The starting design is a 68-residue minibinder with three helices, modelled against an alpha/beta fold hydrolase from Archangium. All structures and outcomes here are computed, so each shift in binding is a prediction and has not been measured.

Target sequence: MSKRRPSLVLFLPAVGGDSTFWEPQVDALRGSYSPLPIDLVRSAARVSMAGFAEDAMRAILATGHEDAHLVGQSMGGVVALELYRRYPDRVRSLTLANTWAFQPEGAARSQWVEEQLGKMTLAEFSRMNMPDLFAPDTRKDIIERAVSVESRKERETYLACWREMLKVDLRPIIPRIRVPVLLVGGEKDRLTPTRPLLTGMQKALPSARLVELPGASHFSNLDRPEAFTKALREHLDEAEDKGP

Starting binder sequence: PSPIIRFFDELYRKLNEFFSEEEEEDIFYSPSYDDDDDEDDEESLRRRFEDILTEIQREVLRRWRRRR

Backbone model:
């Protein structure tokens, strides 16, 4: 009893992000949980949300844990849902931030991104767009680092992620989720707004808790790290108290 | 606002022109998992939803492609 390893918490990043985007949450949870932020990387031909879910499952098993709490933001939320669909007995809880089960006009959105990247480099695209995915009061060095991370992505893989993440339709699994779910939105998120993306999921799964972080935009865990972490810790603690 | 936000907002705004907030949430809801044989009204709504979404995205993309 007293020597049990802390439960695994797997963190899944957005398409333009990486494992370092979770540092505030990882630092806060260390000791009370086993936080593991991962990168989601595949060659362009092998990108799929199911493939990323398999990669995430392999990462869980490589730790020696049989299951994990999943925390996903944007694309990472889609991957978390796909992992639940494929391995529901391996998921202890879900935290789904600034994300969707279904994105209306997903094909048009990914096609627009592809058309922009036919006109400019990914670095130019990121400098133009990424800062607007943060709250205006978020530290500039955090935003600059996010631009740097996105700018270094492989172009064709990045586009494949946009296409694959926006063509999913995971609505059928939402009412069948049997683990605790936390939905986190940013009040100012105009890329993936809470209504209708998260409120639709809550309608399909009324037991899900919905938290909207005041002033936060798309990267709400970085815009409001203390509030995000507080909601997350409360959710994880409650899921642990209920047991399997 | 940045170009990605302007584009995404335009699509969401066009969606709001055709559906109330409650209707949008209903459309995002998966089919009833009552899972009996009653599909008629839900299937008809999905087809109308898909047609409207297709028209919206065609029009918005056409507008953005003309921007030089």
């Amino acid at each position: 009893m007293s020597k049990r390893r802390p439960s695994l918490v797997l963190f899944l990043p957005a398409v333009g992000g990486d494992s370092t985007f979770w540092e505030p949450q990882v630092d806060a949870l260390r000791g009370s949980y086993s936080p593991l932020p991962i990168d989601l990387v595949r060659s362009a031909a092998r990108v799929s949300m199911a493939g990323f879910a398999e990669d995430a499952m392999r990462a869980i098993l490589a730790t020696g844990h049989e299951d994990a709490h999943l925390v996903g933001q944007s694309m990472g939320g889609v991957v978390a849902l796909e992992l639940y669909r494929r391995y529901p007995d391996r998921v202890r809880s879900l935290t789904l931030a600034n994300t969707w089960a279904f994105q209306p006009e997903g094909a048009a959105r990914s096609q627009w991104v592809e058309e922009q990247l036919g006109k400019m480099t990914l670095a130019e695209f990121s400098r133009m767009n990424m800062p607007d995915l943060f709250a205006p009061d978020t530290r500039k060095d955090i935003i600059e680092r996010a631009v740097s991370v996105e700018s270094r992505k492989e172009r064709e893989t990045y586009l494949a992620c946009w296409r694959e993440m926006l063509k999913v339709d995971l609505r059928p699994i939402i009412p069948r989720i049997r683990v605790p779910v936390l939905l986190v939105g940013g009040e100012k998120d105009r890329l993936t707004p809470t209504r209708p993306l998260l409120t639709g999921m809550q309608k399909a799964l009324p037991s899900a808790r919905l938290v909207e972080l005041p002033g936060a935009s798309h990267f709400s865990n970085l815009d409001r790290p203390e509030a995000f972490t507080k909601a997350l810790r409360e959710h994880l603690d409650e899921a642990e108290d209920k047991g399997p | 606002p940045s170009p990605i936000i302007r584009f995404f907002d335009e699509l969401y705004r066009k969606l709001n022109e055709f559906f109330s907030e409650e209707e949008e949430e209903d459309i995002f809801y998966s089919p009833s998992y009552d899972d009996d044989d009653d599909e008629d009204d839900e299937e008809s709504l999905r087809r109308r939803f898909e047609d409207i979404l297709t028209e919206i995205q065609r029009e918005v993309l056409r507008r953005w492609r003309r921007r030089r």

The binder's first helix sets Ile4, Phe7 and Phe8 against a largely hydrophobic target patch formed by Trp112, Trp162 and Leu191. At its edges, binder Ser2 hydrogen bonds to target Asp132, and binder Asp9 forms a salt bridge with target Arg190. The second helix places Phe28 among the target's Phe102, Pro104, Pro196 and Leu197, while its acidic residues face target Arg195 and Lys203. The third runs along the target from Phe102 to Glu115.

Each mutant is made from, and compared with, the baseline, meaning the best design up to that point. Changed residues always belong to the binder, and the partners they contact belong to the target.

Mutant 1 changes Ser2 to Asp, Pro3 to Ile and Leu11 to Gly, and is predicted to bind much more weakly. In the baseline, Ser2 hydrogen bonds to Asp132, Pro3 rests on Trp112 and Met128, and Leu11 meets Glu105 and Arg109. The mutant cannot be placed reliably, so its contacts are unknown. An aspartate beside Asp132 could be repelled, and glycine could loosen the first helix.

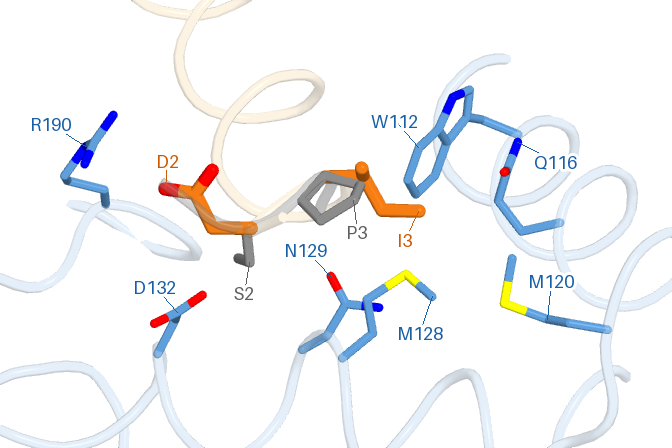
Ser2 to Asp and Pro3 to Ile near Trp112, Met128 and Asp132, with old side chains gray, new ones orange and target residues blue. Only one of the repeated predictions is pictured each time, with dashes for its possible hydrogen bonds; only those that persist from model to model count as bonds in the text.

Mutant 2 changes Phe49 to Tyr, and predicted binding is essentially unchanged. This third-helix ring leaves Phe102 and only grazes Pro104, and binder Ile27 loses its backbone hydrogen bond to Arg171. A new contact between binder Glu24 and Pro196 may compensate. The baseline is kept.

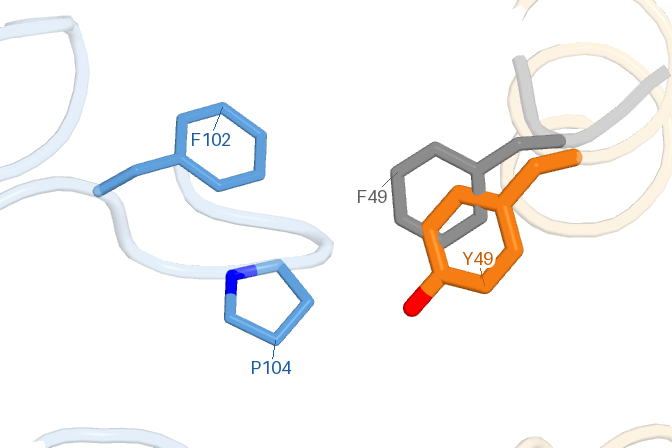
Phe49 to Tyr beside target Phe102 and Pro104.

Mutant 3 combines Phe28 to Tyr, Ser32 to Leu and Thr54 to Glu, and is a better predicted binder. Tyr28 keeps the phenylalanine's partners, Phe102, Pro104, Pro196 and Leu197, while positions 32 and 54 have no lasting target contact before or after. Nearby, binder Phe49 moves from Phe102 to Pro104, which binder Leu15 releases. These contacts do not explain the gain. All three changes enter the baseline.

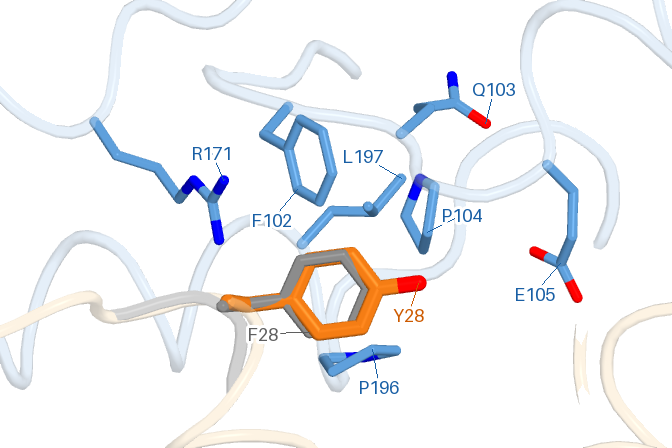
Phe28 to Tyr among target Phe102, Pro104, Pro196 and Leu197.

In mutant 4, Ile4 to Leu leaves predicted binding about the same. Leucine retains Trp112, Leu191 and the backbone hydrogen bond to Asn129, but exchanges Trp162 for Leu133. One hydrophobic contact appears to stand in for another, and the baseline keeps Ile4.

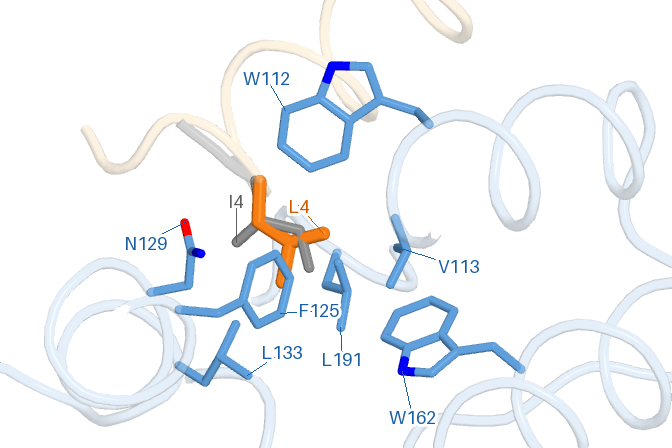
Ile4 to Leu with target Trp112, Leu133, Trp162 and Leu191.

Mutant 5 joins Ile4 to Leu with Phe18 to His, Asp26 to Glu and Gln57 to Arg, with no appreciable effect on predicted binding. Leu4 makes the same exchange as before, position 18 stays off the target, and Arg57 touches Ala108 as glutamine does. Glu26 loses the aspartate's salt bridge to Lys203. That bridge may be dispensable, or offset by binder Leu15 and Pro31 reaching Pro104 and Arg171. None of these changes is kept.

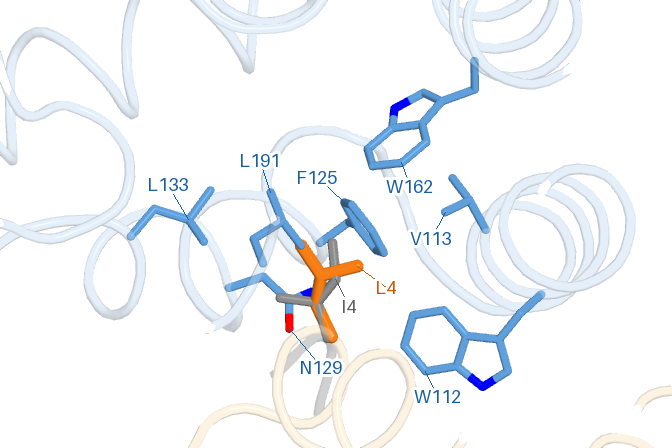
Ile4 to Leu near target Asn129, Leu133 and Trp162.

Mutant 6 carries Pro3 to Asn, Tyr12 to Trp, Glu25 to Pro and Tyr28 to Phe, a set computed to be unfavorable. Asn3 holds Trp112 but not Met128, Trp12 moves from Arg109 and Pro193 to Pro196, and Phe28 lacks the tyrosine's contact with Phe102. Pro25 gives up both a salt bridge to Arg195 and a hydrogen bond to Thr199, and may also distort the second helix. The losses are too scattered to assign to one change.

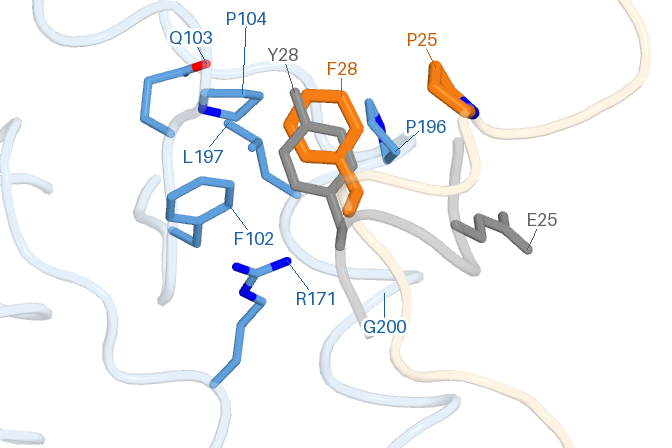
Tyr28 to Phe and Glu25 to Pro near target Phe102, Pro104 and Pro196.

With Leu11 to Pro, Glu24 to Gln and Glu25 to Tyr, mutant 7 is a poorer predicted binder. Pro11 withdraws from Glu105 and Arg109 and, lacking an amide hydrogen, probably strains the first helix. Position 24 skims Pro196 either way. Tyr25 trades the glutamate's bonds to Arg195 and Thr199 for packing against Lys203 and Ala204, and binder Asp26 loses its bridge to Lys203. A neutral ring may suit this basic surface less well than a carboxylate.

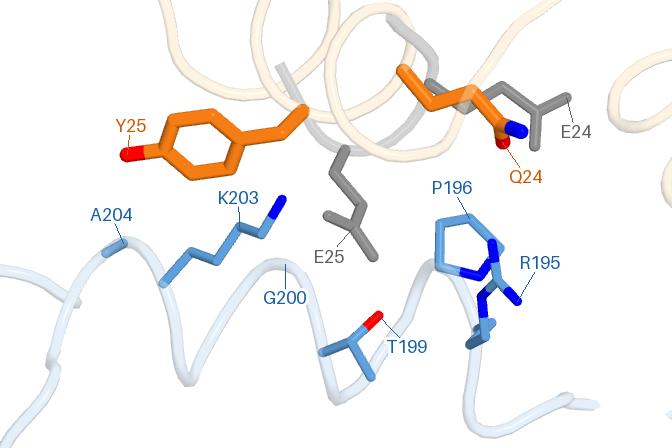
Glu25 to Tyr and Glu24 to Gln near target Arg195, Thr199 and Lys203.

Mutant 8 changes Asp9 to Tyr, Leu11 to Glu, Tyr28 to Met and Trp64 to Ile, and predicted binding is sharply reduced. Tyr9 still lies against Arg190 but cannot pair with its charge, and Glu11 hardly reaches Glu105 or Arg109. Met28 gains a backbone hydrogen bond to Arg171 but loses Leu197, while the smaller Ile64 falls away from Trp112. The binder shifts, plausibly because all three helices lose support together.

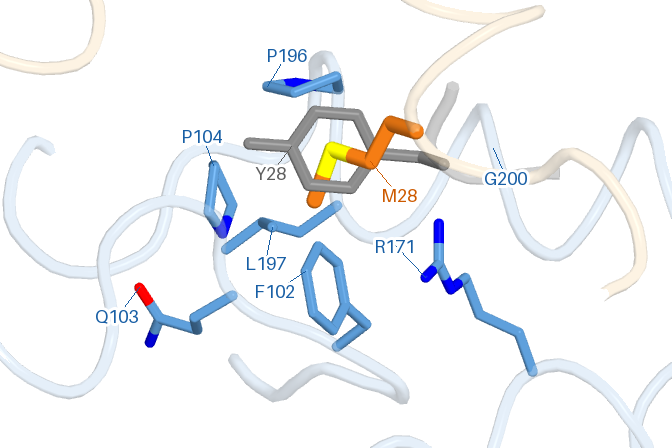
Tyr28 to Met among target Phe102, Pro104, Arg171 and Leu197.

Mutant 9, with Ile4 to Leu, Asp9 to Ser and Gln57 to Glu, is predicted to bind far more weakly. Leu4 leaves Trp162 without gaining Leu133. Ser9 forfeits the salt bridge and only brushes Arg190, and Glu57, in place of a glutamine touching Ala108, brings negative charge close to Glu105. Since Leu4 alone is neutral on this baseline, the lost attraction and added repulsion are the likelier causes.

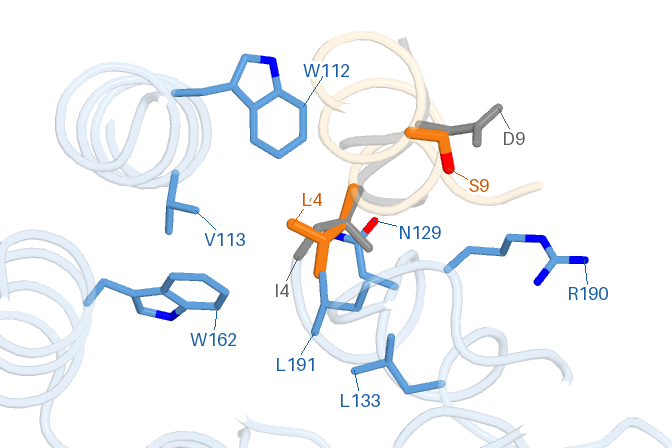
Ile4 to Leu and Asp9 to Ser near target Trp162, Arg190 and Leu191.

Mutant 10 introduces Glu25 to Arg, Ser30 to Pro, Leu53 to Lys and Arg68 to Ile, which together are predicted to weaken binding. Arg25 loses Arg195 and Thr199, as might be expected of a positive charge facing a basic patch. Pro30 sits more closely against Arg171 than serine does, and position 68 stays free. The binder moves, and Lys53 abandons Pro104 and Glu105 to touch target Leu61 and form a salt bridge with target Glu66. The new contacts apparently do not make up for the old.

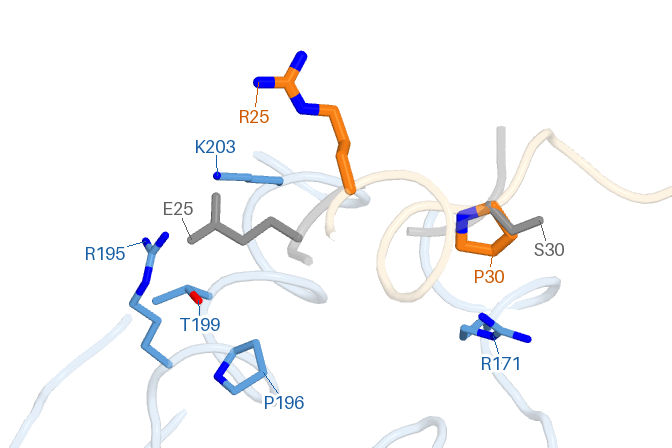
Glu25 to Arg and Ser30 to Pro near target Arg171, Arg195 and Thr199.

Mutant 11 changes Glu21 to Leu, and predicted binding stays level. Leucine gives up the salt bridge to Arg195 but lies against both that residue and Pro196. Nonpolar packing seems able to replace the charge pair here, perhaps because binder Glu25 also pairs with Arg195. The baseline retains Glu21.

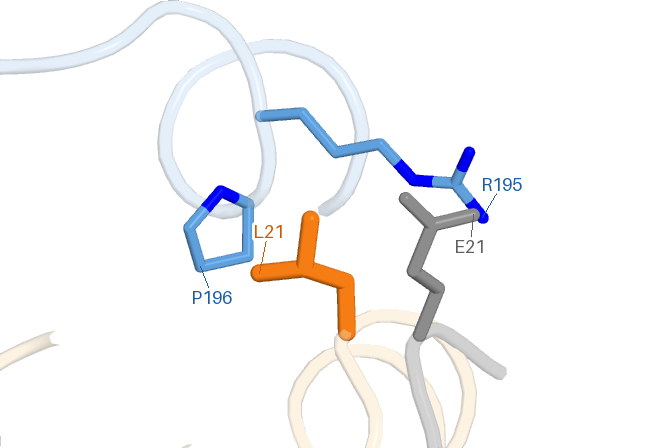
Glu21 to Leu beside target Arg195 and Pro196.

Mutant 12 combines Ile5 to Val, Tyr12 to Met, Glu21 to Phe and Leu53 to Phe, and is computed to be unfavorable. The shorter Val5 keeps Asp132 and Arg190 but not Leu133 or Leu191, and Met12 moves from Arg109 and Pro193 to Pro196. Phe53 holds Pro104 but releases Glu105. Phe21 makes no lasting contact, and binder Glu25 also loses its bridge to Arg195, so that arginine is left without either acidic partner, a possible source of the decline.

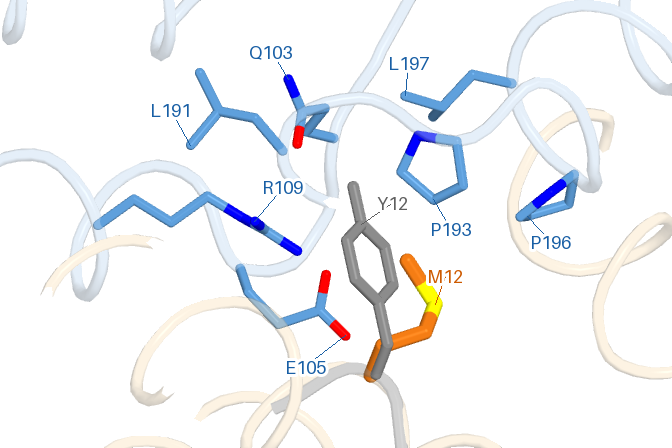
Tyr12 to Met near target Arg109, Pro193 and Pro196.

Mutant 13 combines Ile5 to Val, Tyr12 to Met, Asp26 to Glu and Leu61 to Phe, and is predicted to bind more tightly. Val5 again sheds Leu133 and Leu191, Met12 only skirts Glu105, Arg109 and Pro196, and Glu26 lets go of Lys203. Phe61 keeps the leucine's Ala108 and Trp112 and adds Gln111 and Glu115, while binder Tyr28 gains Glu105. Broader coverage of the target helix by the Phe61 ring is a plausible source of the gain, although it is not tested alone. All four changes join the baseline.

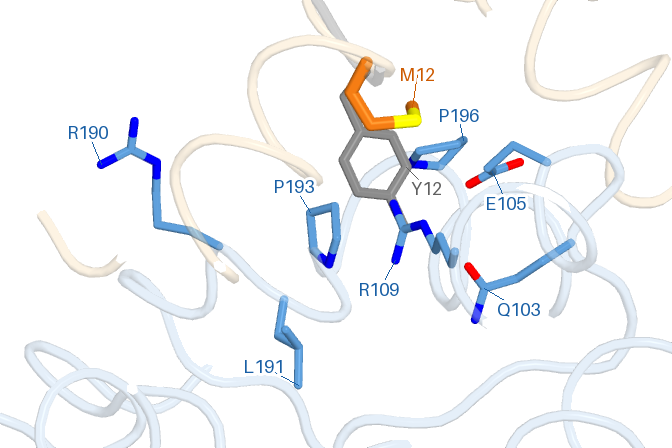
Tyr12 to Met near target Glu105, Arg109 and Pro196.

In mutant 14, Ile4 to Leu on this new baseline reduces predicted binding. Leucine again leaves Trp162, but does not pick up Leu133 as it does in mutants 4 and 5. With the neighboring Val5 also off Leu133, the hydrophobic patch is probably underfilled. A conservative change can thus be neutral in one background and costly in another.

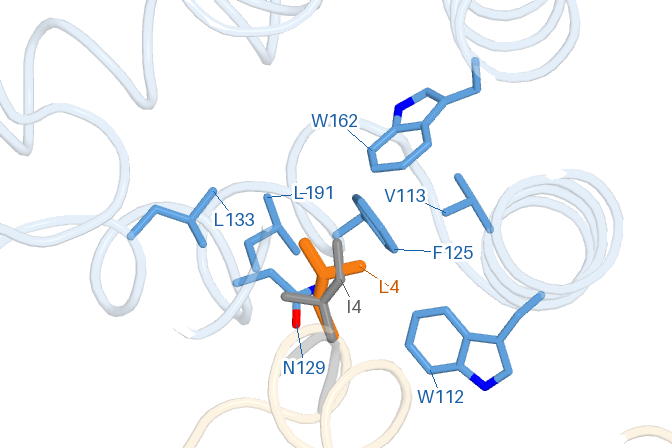
Ile4 to Leu with target Trp112, Leu133 and Trp162.

Mutant 15 changes Asp9 to Gln, Tyr28 to Val and Asp34 to Tyr, and is a much poorer predicted binder. Gln9 touches Arg190 without a salt bridge, and position 34 stays off the target. In this baseline Tyr28 spans Gln103, Pro104, Pro196 and Leu197 and hydrogen bonds to Glu105; the short valine keeps none of this. The binder shifts, and its Glu21 and Glu25 lose their bonds to Arg195 and Thr199, respectively. This suggests that the ring helps seat the second helix, though the change at position 9 may share responsibility.

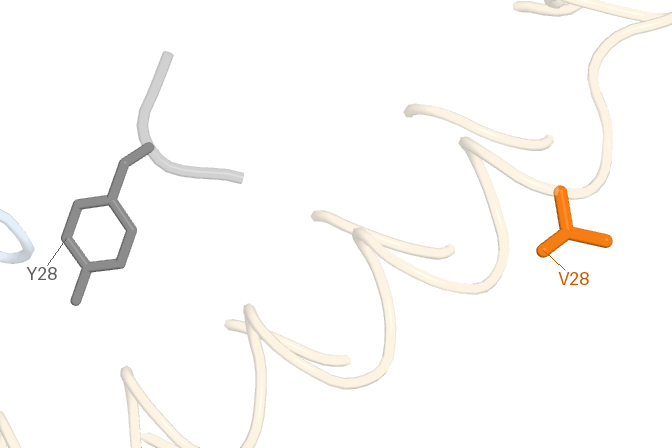
Tyr28 to Val, with the old binder laid onto the new pose and no target residue near enough to be drawn.

Mutant 16 changes Glu24 to Met, which is predicted to strengthen binding. Both side chains make only glancing contact with Pro196, but the adjacent binder Glu25 now rests against Lys203. Removing a charge from an acid-rich helix may help it settle, though the contacts offer little explanation. Met24 is carried forward.

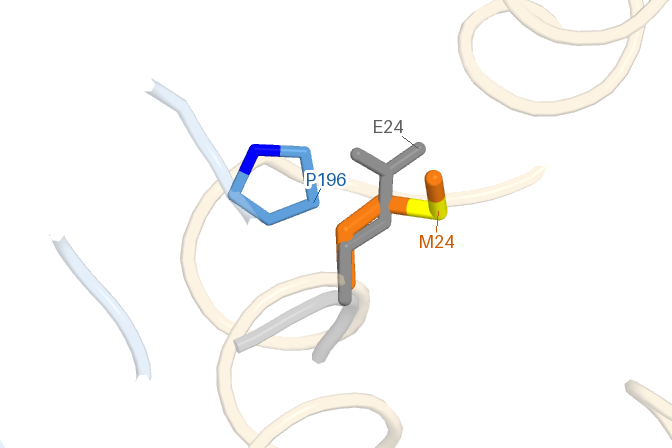
Glu24 to Met beside target Pro196.

Mutant 17 carries Ser44 to Arg, Phe49 to Tyr and Arg68 to Glu, and predicted binding is reduced. Position 44 remains clear of the target, and Tyr49 meets Pro104 as phenylalanine does. Glu68 forms a salt bridge with Lys119, which arginine scarcely touches, while binder Asp9 loses its packing against Arg190. The cause of the decline is unclear, but a new salt bridge at the chain end is not enough to prevent it.

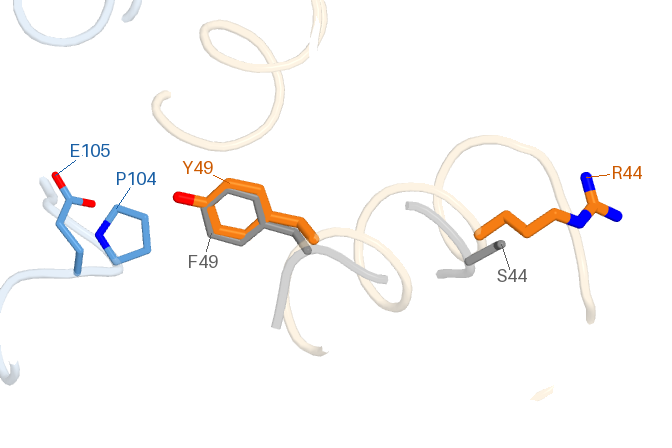
Phe49 to Tyr and Ser44 to Arg near target Pro104 and Glu105.

The best design overall is mutant 16, a far better predicted binder than the start, with a confidently modelled interface. It carries Tyr28, Leu32 and Glu54 from mutant 3, Val5, Met12, Glu26 and Phe61 from mutant 13, and Met24.

Final binder sequence: PSPIVRFFDELMRKLNEFFSEEEMEEIYYSPLYDDDDDEDDEESLRRRFEDILEEIQREVFRRWRRRR

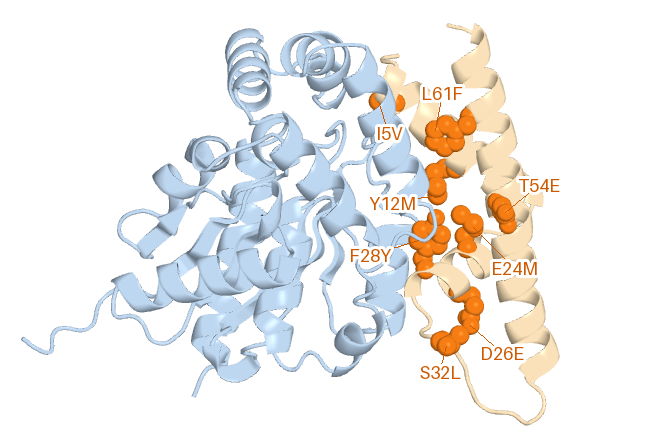
The final complex, with the target pale blue, the binder pale orange and side chains that differ from the start as orange spheres.

For this target, the predictions favor hydrophobic cover of Trp112, Trp162 and Leu191 by the binder's first helix, with isoleucine at position 4 and phenylalanine at 7 and 8. From the third helix, Phe61 and Trp64 add aromatic cover on target Trp112. Binder position 28 is best served by a large ring, here tyrosine, that lies between target Pro104 and Pro196 and can hydrogen bond to Glu105. Acidic side chains are favored at binder position 9, facing Arg190, and position 25, facing Arg195 and Lys203. Every mutant that replaces either is a poorer predicted binder, although always alongside other changes. Position 21 accepts glutamate or leucine, position 24 prefers methionine to glutamate, and the salt bridge from position 26 appears expendable.

The predictions argue against a small side chain at position 28, proline or glycine at 11, and leucine at 4 alongside Val5. They also suggest avoiding like charges across the interface, such as an acid at binder position 2 near target Asp132, an acid at 57 near Glu105, or a base at 25 near Arg195.